The starting design was an antibody Fv modeled against a DUF6894 domain-containing protein from Methylobacterium sp. R2-1, with its heavy chain making most of the contacts.

Target sequence: MPRFFFHLRTPDGFDQDDVGLDLAGVECAYLEAYAAVPAISADLLREKANPYRHTLEIMDASGNLLMELPFSEVLEERRQPSPPDQRRRWHEAQAEMERTACLIADVQAEQAALRATLAETKRLLAEARKATGRT

Starting design: VH: EVKLVESEGGLVQPGSSMKFSCTASGFSVRLQNMAWVRQVPGKGLEWVANIYKFFDTADYLDSLKSRFIISRDNAKNILYLQMSSLKSEDTATYYCARLSGITDLSYWGQGTTLTVSS VL: DIVMTQSQKFMSTSVGDRVSVTCKASQNINDRLAWYQQKPGQSPKALIYSATDRSSGVPDRFTGSGSGTDFTLTINNVQSEDLAYFCQQYYNSKWTFGGGTKLEIK

This is the structural model for those sequences.
């Protein structure tokens, strides 16, 4: 899986992410970042920082900037100043469906790794049987 | 200003479970990459687990993946290490640490000692 | 895994000396190397990151050098409490440490 880096641009500087996360694609990275902004904003408020002055920057392993998520845009889009916005509801539903697709991809990758391990185990057992039963 | 304080260690029997907590002050544990590192007496350091900033995704030393769980309580600002099926080789001093933005371990707690002895 | 090797486990030295602690990576890690100091009864303390950059508050008697696979921590004017030094790679997500080098001060 490709690796994505989530840097935080702040009024006082740049909080670099050199660790990164392996995700199925840039759409998964966007959805994870978008979903995280409200919780990050709550923590920033506890630290007396203004979330509206922050931006998540999503980069690939080569250092290419793939997306920017200004907190002001994410938080304003989630605000409901009137009856529920049908477009926002559709966007949130789509985001959750894509997060589910990312989770399914992760599970499928783990299943593939398990199958490879079982195949290796079967091979090693066959070698052991051959070593003990040969004549 | 940045401070990390691990919970009290202990003596446990093999097969037991134990949970360490690390109380952080001066920063939010959600906003930083956090890790547990252990040191066997008289030996080197070994990375145990880390939890990614912003997310609840974690990574582990391969040999510990099935027995250890790193987590955090963002509201209480506490990092946890849940350890199960403990073995004598898990005897070590465990450090809570915060990574810098460059992924070196720039802030360390004082350490807490786990002894697993029959 | 990337193996970090500190070939000298112990080094004898005296207060005021200049010593060099070496660390070798099993593959190219660019400059993604940190050095830590550990004093008796204390937790490790970050000294150097990015192979050459001193962490905040670290005296300039500590100097990091090297890149790729061969790295050196140079300690000028060794102090009586300078006891153990570890290298660490953070080139990948499977961080590994050197076995450590302990100074014996005489």
């Amino acid at each position: 899986m490709p690796r994505f880096f989530f840097h935080l641009r702040t009024p006082d500087g740049f909080d670099q992410d050199d660790v990164g996360l392996d995700l199925a694609g840039v759409e998964c990275a966007y959805l994870e970042a978008y979903a995280a902004v409200p919780a990050i904003s709550a923590d920033l408020l506890r630290e007396k920082a203004n979330p509206y002055r922050h931006t998540l920057e999503i980069m690939d392993a080569s250092g290419n900037l793939l997306m920017e998520l200004p907190f002001s845009e994410v938080l304003e889009e989630r605000r409901q100043p009137s009856p529920p916005d049908q477009r926002r509801r559709w966007h949130e539903a789509q985001a959750e469906m894509e997060r589910t697709a990312c989770l399914i991809a992760d599970v499928q990758a783990e299943q593939a790794a398990l199958r490879a391990t079982l195949a290796e185990t079967k091979r090693l057992l066959a070698e052991a049987r051959k070593a003990t039963g040969r004549t | 200003e940045v401070k990390l304080v691990e919970s009290e260690g202990g003596l446990v029997q093999p097969g037991s479970s134990m949970k360490f907590s690390c109380t952080a002050s001066g920063f939010s544990v959600r906003l930083q990459n956090m890790a547990w590192v252990r040191q066997v007496p008289g030996k080197g350091l070994e990375w145990v687990a880390n939890i990614y900033k912003f997310f609840d995704t974690a990574d582990y030393l391969d040999s510990l993946k099935s027995r250890f769980i790193i987590s955090r309580d963002n509201a209480k600002n506490i990092l946890y290490l849940q350890m199960s099926s403990l073995k004598s080789e898990d005897t070590a001093t465990y450090y809570c640490a915060r990574l810098s933005g460059i992924t070196d371990l720039s802030y360390w707690g004082q350490g807490t000692t786990l002894t697993v002895s029959s | 895994d990337i193996v970090m090797t500190q070939s000298q486990k112990f080094m004898s030295t005296s207060v005021g000396d200049r010593v060099s602690v070496t660390c070798k990576a099993s593959q190219n890690i660019n400059d993604r190397l940190a050095w830590y100091q550990q004093k008796p009864g204390q937790s490790p303390k970050a000294l150097i990151y990015s192979a050459t950059d001193r962490s905040s508050g670290v005296p300039d008697r500590f100097t990091g050098s090297g890149s790729g696979t061969d790295f050196t921590l140079t300690i000028n004017n060794v102090q009586s409490e300078d006891l153990a030094y570890f290298c660490q790679q953070y080139y990948n997500s499977k961080w590994t440490f050197g076995g450590g080098t302990k100074l014996e001060i005489k």

Binder residues carry the prefix H: (heavy) or L: (light) and are numbered sequentially along each chain; unprefixed residues belong to the target. All structures and outcomes were computed, and none was confirmed by experiment.

CDR-H1 lay along the target helix bearing Ile40, Asp43 and Leu44. In CDR-H2, H:Phe54 and H:Phe55 covered a hydrophobic patch including Phe6, Leu8, Leu21, Ile40 and Leu56. CDR-H3 met the loop at Asp18 and Val19, where L:Arg32 formed a salt bridge with Asp18. This design was the first reference.

Relative to the reference, H:Ile102Leu seemed to leave predicted complex formation about the same. Both isomers only grazed Asp18 from CDR-H3, suggesting that their branching mattered little. A hydrogen bond from H:Ser28 to Asp43 disappeared, and the change was not kept.

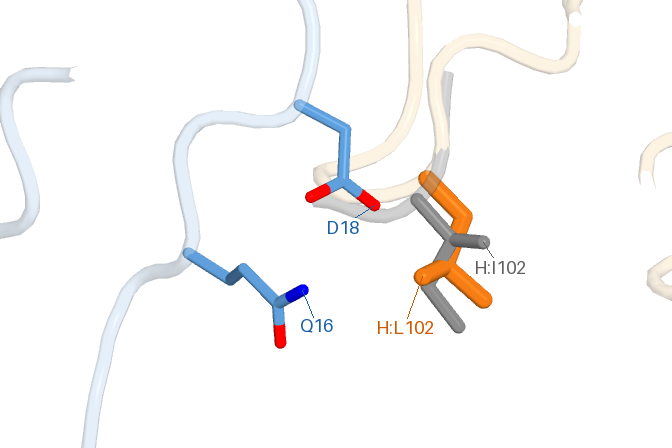
H:Ile102Leu near target Gln16 and Asp18, with the old side chain in gray, the new one in orange and target residues in blue. The close-ups each come from a single predicted structure, whose polar contacts are dashed; the description keeps to bonds found in a majority of the models.

When H:Gly101Asn was modeled, the complex was essentially unaffected. Glycine in CDR-H3 had brushed Gln16 and Asp18, and asparagine added only a faint contact with Asp15. L:Trp95 gained contact with Val19, while the H:Ser28 hydrogen bonds and the L:Arg32 salt bridge were lost. The reference stood.

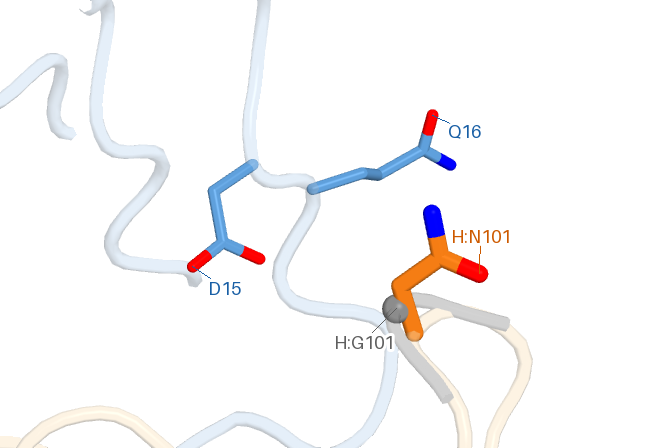
H:Gly101Asn with target Asp15 and Gln16.

H:Arg30His was predicted to be a roughly neutral change. Histidine kept this CDR-H1 position against Ala39, Ile40 and Asp43, replacing the salt bridge to Asp43 with a hydrogen bond. Packing with a polar partner for the carboxylate apparently sufficed. The change was not adopted.

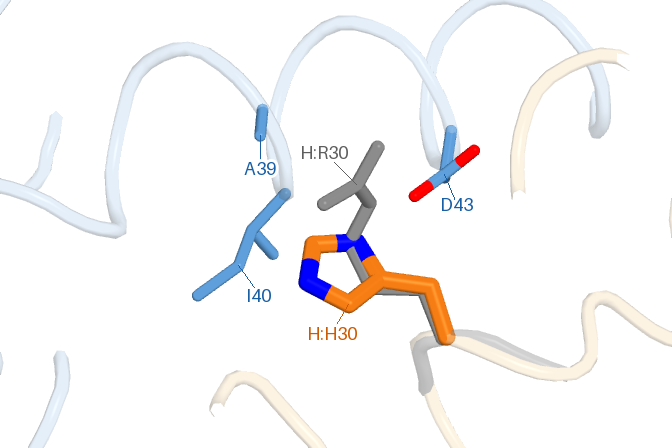
H:Arg30His with target Ala39, Ile40 and Asp43.

With H:Phe27His and H:Phe54Met engineered together, the binder was expected to be a looser partner. H:Phe27 in CDR-H1 had scarcely reached Glu47, whereas H:Phe54 had rested against Phe6, Leu8, Ile40 and Leu56. Losing that ring was a plausible cause, but the variant could not be placed reliably and the two effects were inseparable. Both changes were dropped.

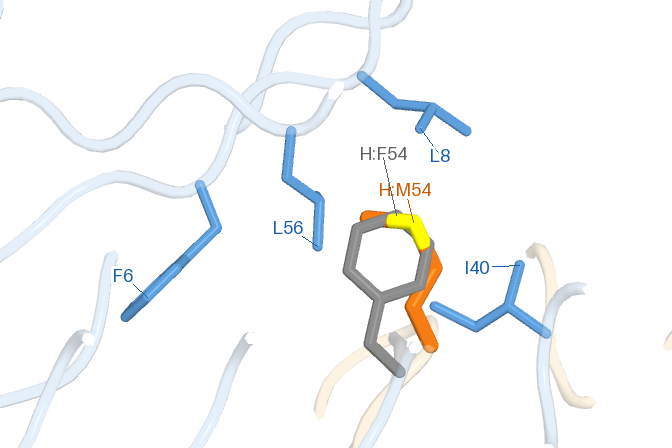
H:Phe54Met with target Phe6, Leu8, Ile40 and Leu56.

H:Phe27Tyr alone likely favored complex formation. Tyrosine added a hydroxyl but remained as marginal to Glu47 as phenylalanine had been. H:Ser28 traded its hydrogen bond to Asp43 for one to Glu47, and H:Lys53 lost its salt bridge to Asp15. These contacts did not explain the gain. The design became the reference.

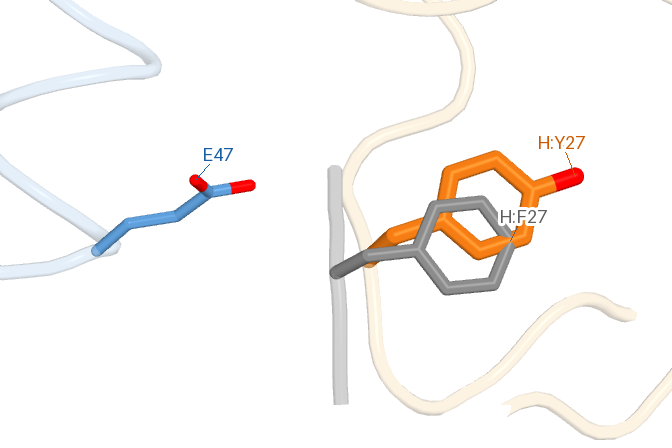
H:Phe27Tyr with target Glu47.

Introducing H:Lys53Arg gave tighter predicted binding. In the reference, this CDR-H2 lysine merely lay against Asp17. Arginine kept that contact, formed a salt bridge with Asp15 and hydrogen-bonded to the backbone of Phe6 and Asp15. Its broad guanidinium group can donate hydrogen bonds in several directions, which probably suited these neighboring strands. The change was carried forward.

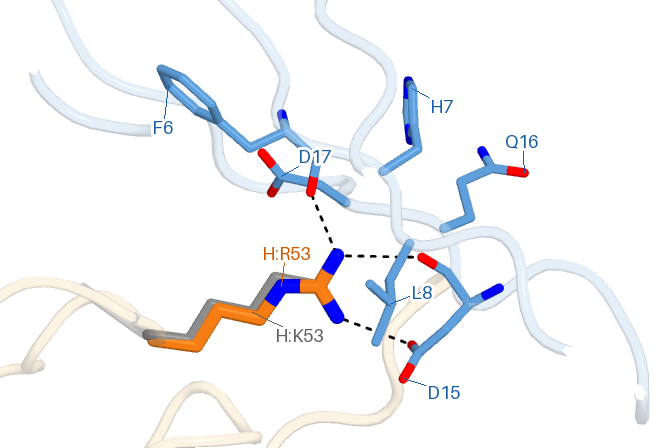
H:Lys53Arg with target Phe6, His7, Leu8, Asp15, Gln16 and Asp17.

Compared with the new reference, H:Leu31Lys with H:Tyr52Leu strongly disfavored the predicted complex. In CDR-H1, lysine gained a salt bridge to Glu47 but gave up leucine's packing against Ile40, Asp43 and Leu44, and neighboring H:Ser28 and H:Arg30 also lost helix contacts. Leucine at H:52 retained the tyrosine's contacts with Val19, Gly20 and Leu21 and added Phe6 and Asp17, while H:Asp59 came near the like-charged Asp22. The loosened hold on the helix may have outweighed the new ion pair, although neither change was isolated. Both were discarded.

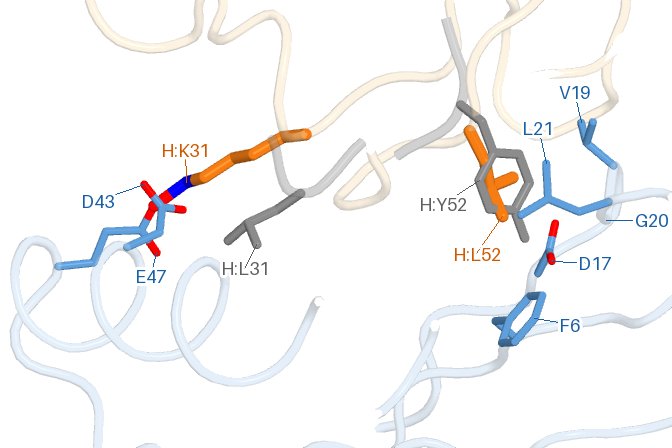
H:Tyr52Leu and H:Leu31Lys with target Phe6, Asp17, Val19, Gly20, Leu21, Asp43 and Glu47.

Modeling H:Thr103Leu with L:Tyr90Leu stabilized the complex. The CDR-H3 threonine only skimmed Asp18 in the reference, whereas the longer, nonpolar leucine settled against both Asp18 and Val19. Position L:90 in CDR-L3 made no consistent target contact with either side chain. Better coverage of the target loop was the more visible explanation, but an indirect light-chain contribution remained possible. Both changes entered the reference.

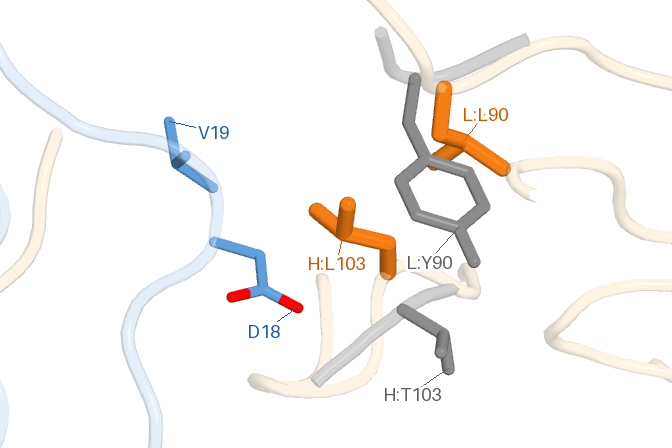
H:Thr103Leu and L:Tyr90Leu with target Asp18 and Val19.

H:Leu31Gln was predicted to make a worse binder. Glutamine lost the contacts with Ile40 and Leu44 and only brushed Asp43 and Glu47, while H:Ser28 again lost its hold on the helix. New contacts from H:Arg53 to Asp17 and L:Tyr91 to Arg3 did not compensate. Consistent with the lysine design, this single change suggested that the helix's nonpolar face favored a hydrophobic partner. Leucine was retained.

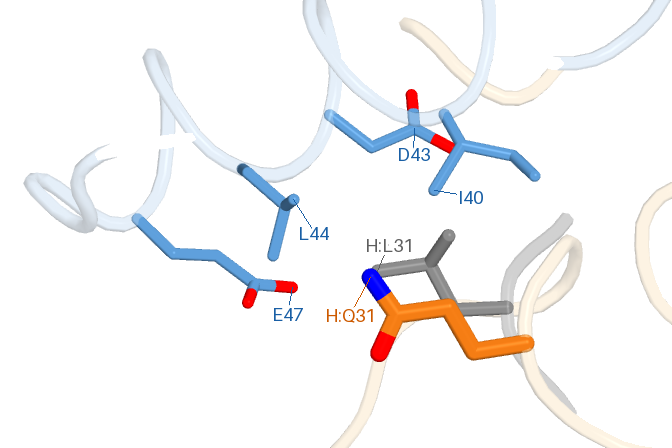
H:Leu31Gln with target Ile40, Asp43, Leu44 and Glu47.

Engineering H:Tyr52Val and H:Phe54Ile into CDR-H2 was expected to yield a much looser partner. Valine made no lasting contact where tyrosine had covered Val19, Gly20 and Leu21. Isoleucine kept Ile40 but lost Leu8 and Leu56. CDR-H1 also shed contacts, and H:Arg30 approached the like-charged Arg46. The smaller, beta-branched side chains probably lacked the reach of the rings, and the pair was rejected.

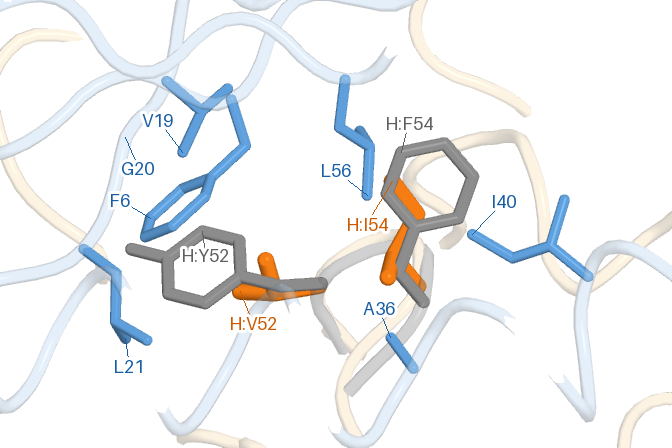
H:Phe54Ile and H:Tyr52Val with target Phe6, Val19, Gly20, Leu21, Ala36, Ile40 and Leu56.

H:Phe54Trp with H:Leu103Tyr likely disfavored complex formation by a large margin. Tryptophan kept the contacts with Leu8, Ile40 and Leu56 and added Phe6. Tyrosine stayed against Asp18 but lost Val19, and H:Leu31 lost Leu44. The added bulk may have disturbed the fit at either site, though the contacts did not clearly account for so large a decline. The reference was unchanged.

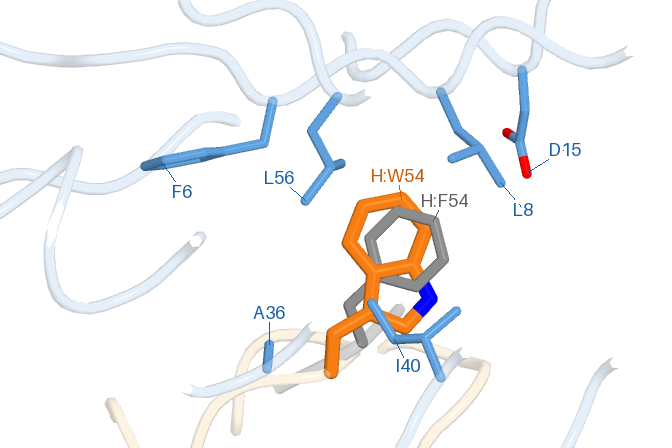
H:Phe54Trp with target Phe6, Leu8, Asp15, Ala36, Ile40 and Leu56.

Introducing H:Gln32Arg and H:Leu105Phe led to tighter computed binding. The CDR-H1 glutamine had hardly reached Asp15, whereas arginine formed a salt bridge with it, joining H:Arg53 at the same carboxylate. Neither residue at H:105 in CDR-H3 consistently touched the target, and H:Phe54 lost contact with Leu8. Charge complementarity offered a reasonable explanation, although the phenylalanine could have helped by shaping its loop. Both changes were carried forward.

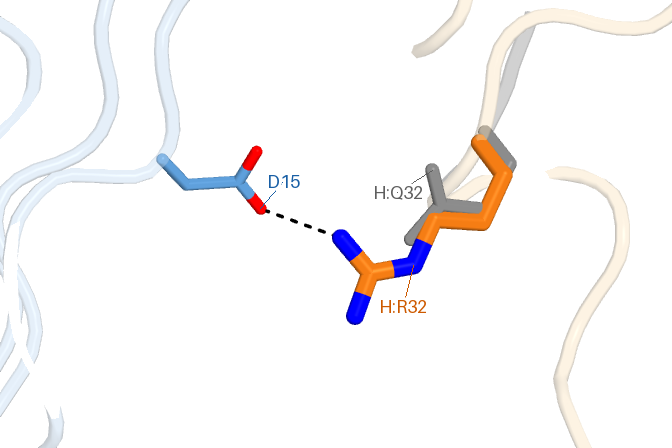
H:Gln32Arg with target Asp15.

Against that reference, L:Trp95Phe appeared to disfavor the modeled complex. Both rings contacted Val19 from CDR-L3. With phenylalanine, however, H:Gly101 lost its backbone hydrogen bond to Asp18, H:Leu103 lost Val19, and L:Arg32 lost its salt bridge, despite new contacts from CDR-H1 and CDR-H2. The larger indole may have supported the neighboring loops around Asp18 and Val19. Tryptophan was kept.

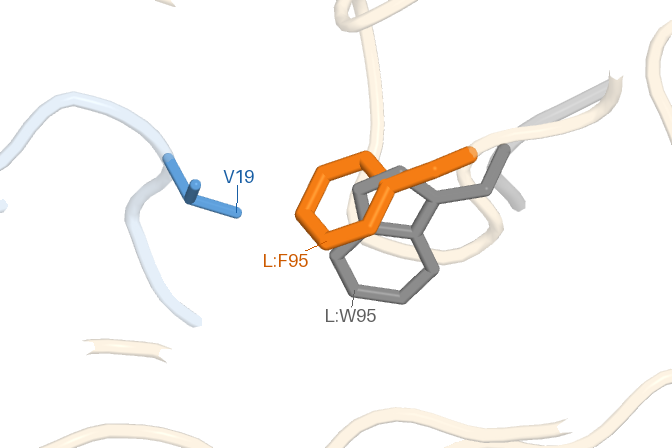
L:Trp95Phe with target Val19, the old binder laid onto the new pose.

When H:Phe54Gln and H:Phe55Leu were modeled together, the complex was greatly destabilized. H:Phe54 had contacted Ile40 and Leu56, and H:Phe55 had spanned Phe6, Leu21, Glu32, Ala33 and Ala36. No dependable pose emerged, so the new contacts were unknown. A polar amide and a smaller aliphatic group presumably covered this largely nonpolar surface poorly. Neither change was retained.

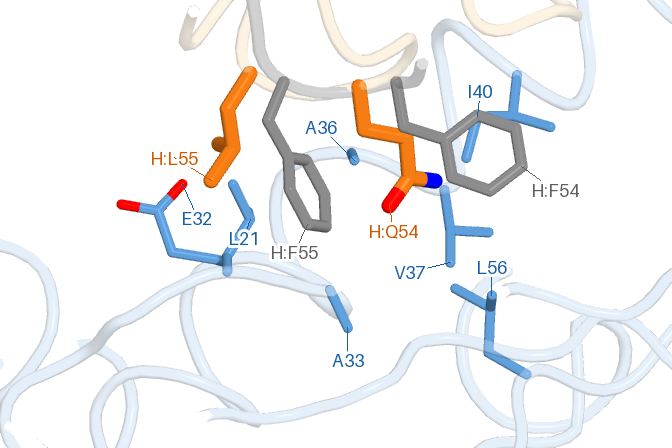
H:Phe55Leu and H:Phe54Gln with target Leu21, Glu32, Ala33, Ala36, Val37, Ile40 and Leu56, the variant laid onto the earlier design's pose.

H:Tyr27Gly with H:Leu103Glu was predicted to give a worse binder. Glycine, like tyrosine, was peripheral to Glu47. Glutamate replaced leucine's packing against Asp18 and Val19 with a negative charge beside Asp18. H:Gly101 lost its backbone hydrogen bond, and H:Arg32 switched its salt bridge from Asp15 to Glu47. Repulsion probably contributed, though glycine might also have loosened CDR-H1. The pair was set aside.

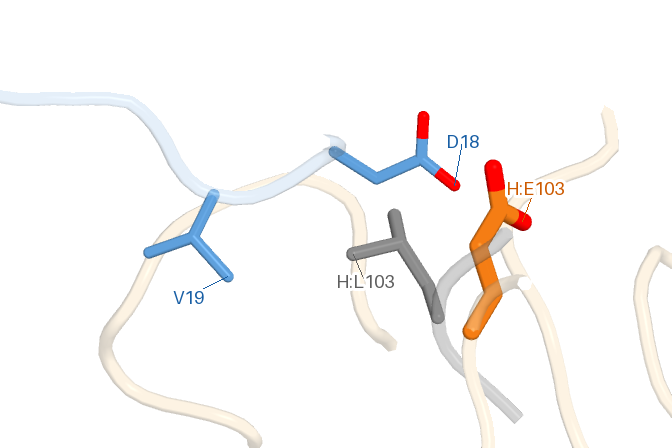
H:Leu103Glu with target Asp18 and Val19.

The best design overall therefore carried H:Phe27Tyr, H:Gln32Arg, H:Lys53Arg, H:Thr103Leu, H:Leu105Phe and L:Tyr90Leu. Its interface was modeled with confidence, and its predicted binding was far better than that of the starting design.

Final design: VH: EVKLVESEGGLVQPGSSMKFSCTASGYSVRLRNMAWVRQVPGKGLEWVANIYRFFDTADYLDSLKSRFIISRDNAKNILYLQMSSLKSEDTATYYCARLSGILDFSYWGQGTTLTVSS VL: DIVMTQSQKFMSTSVGDRVSVTCKASQNINDRLAWYQQKPGQSPKALIYSATDRSSGVPDRFTGSGSGTDFTLTINNVQSEDLAYFCQQLYNSKWTFGGGTKLEIK

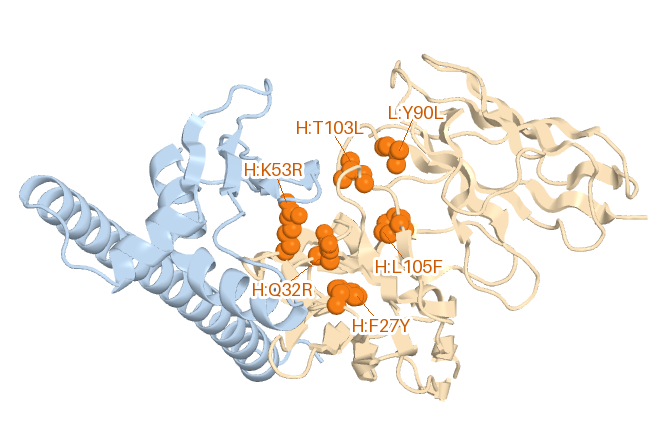
The whole final complex, with the target in pale blue, the binder in pale orange and side chains that differ from the start as orange spheres.

The predictions favored a binder that covered this target's hydrophobic surfaces and met the bordering aspartates with positive or hydrogen-bonding groups. CDR-H2 did best with H:Tyr52, H:Phe54 and H:Phe55 over Phe6, Val19, Leu21, Ile40 and Leu56, although their replacements were only tested in pairs. The helix favored nonpolar leucine at H:31 and accepted arginine or histidine at H:30 beside Asp43. Asp15 favored arginine at H:53 and probably at H:32. The Asp18–Val19 loop was best served by tryptophan at L:95 and probably leucine at H:103, with L:Arg32 supplying the countercharge. Tyrosine was preferred at H:27 for unclear reasons, while H:101 and H:102 tolerated the modest changes tried. The predictions argued against polar residues at H:31, a smaller ring at L:95 and, less directly, shrinking the CDR-H2 aromatics, adding bulk at H:54 and H:103 together, or placing an acidic side chain next to Asp18.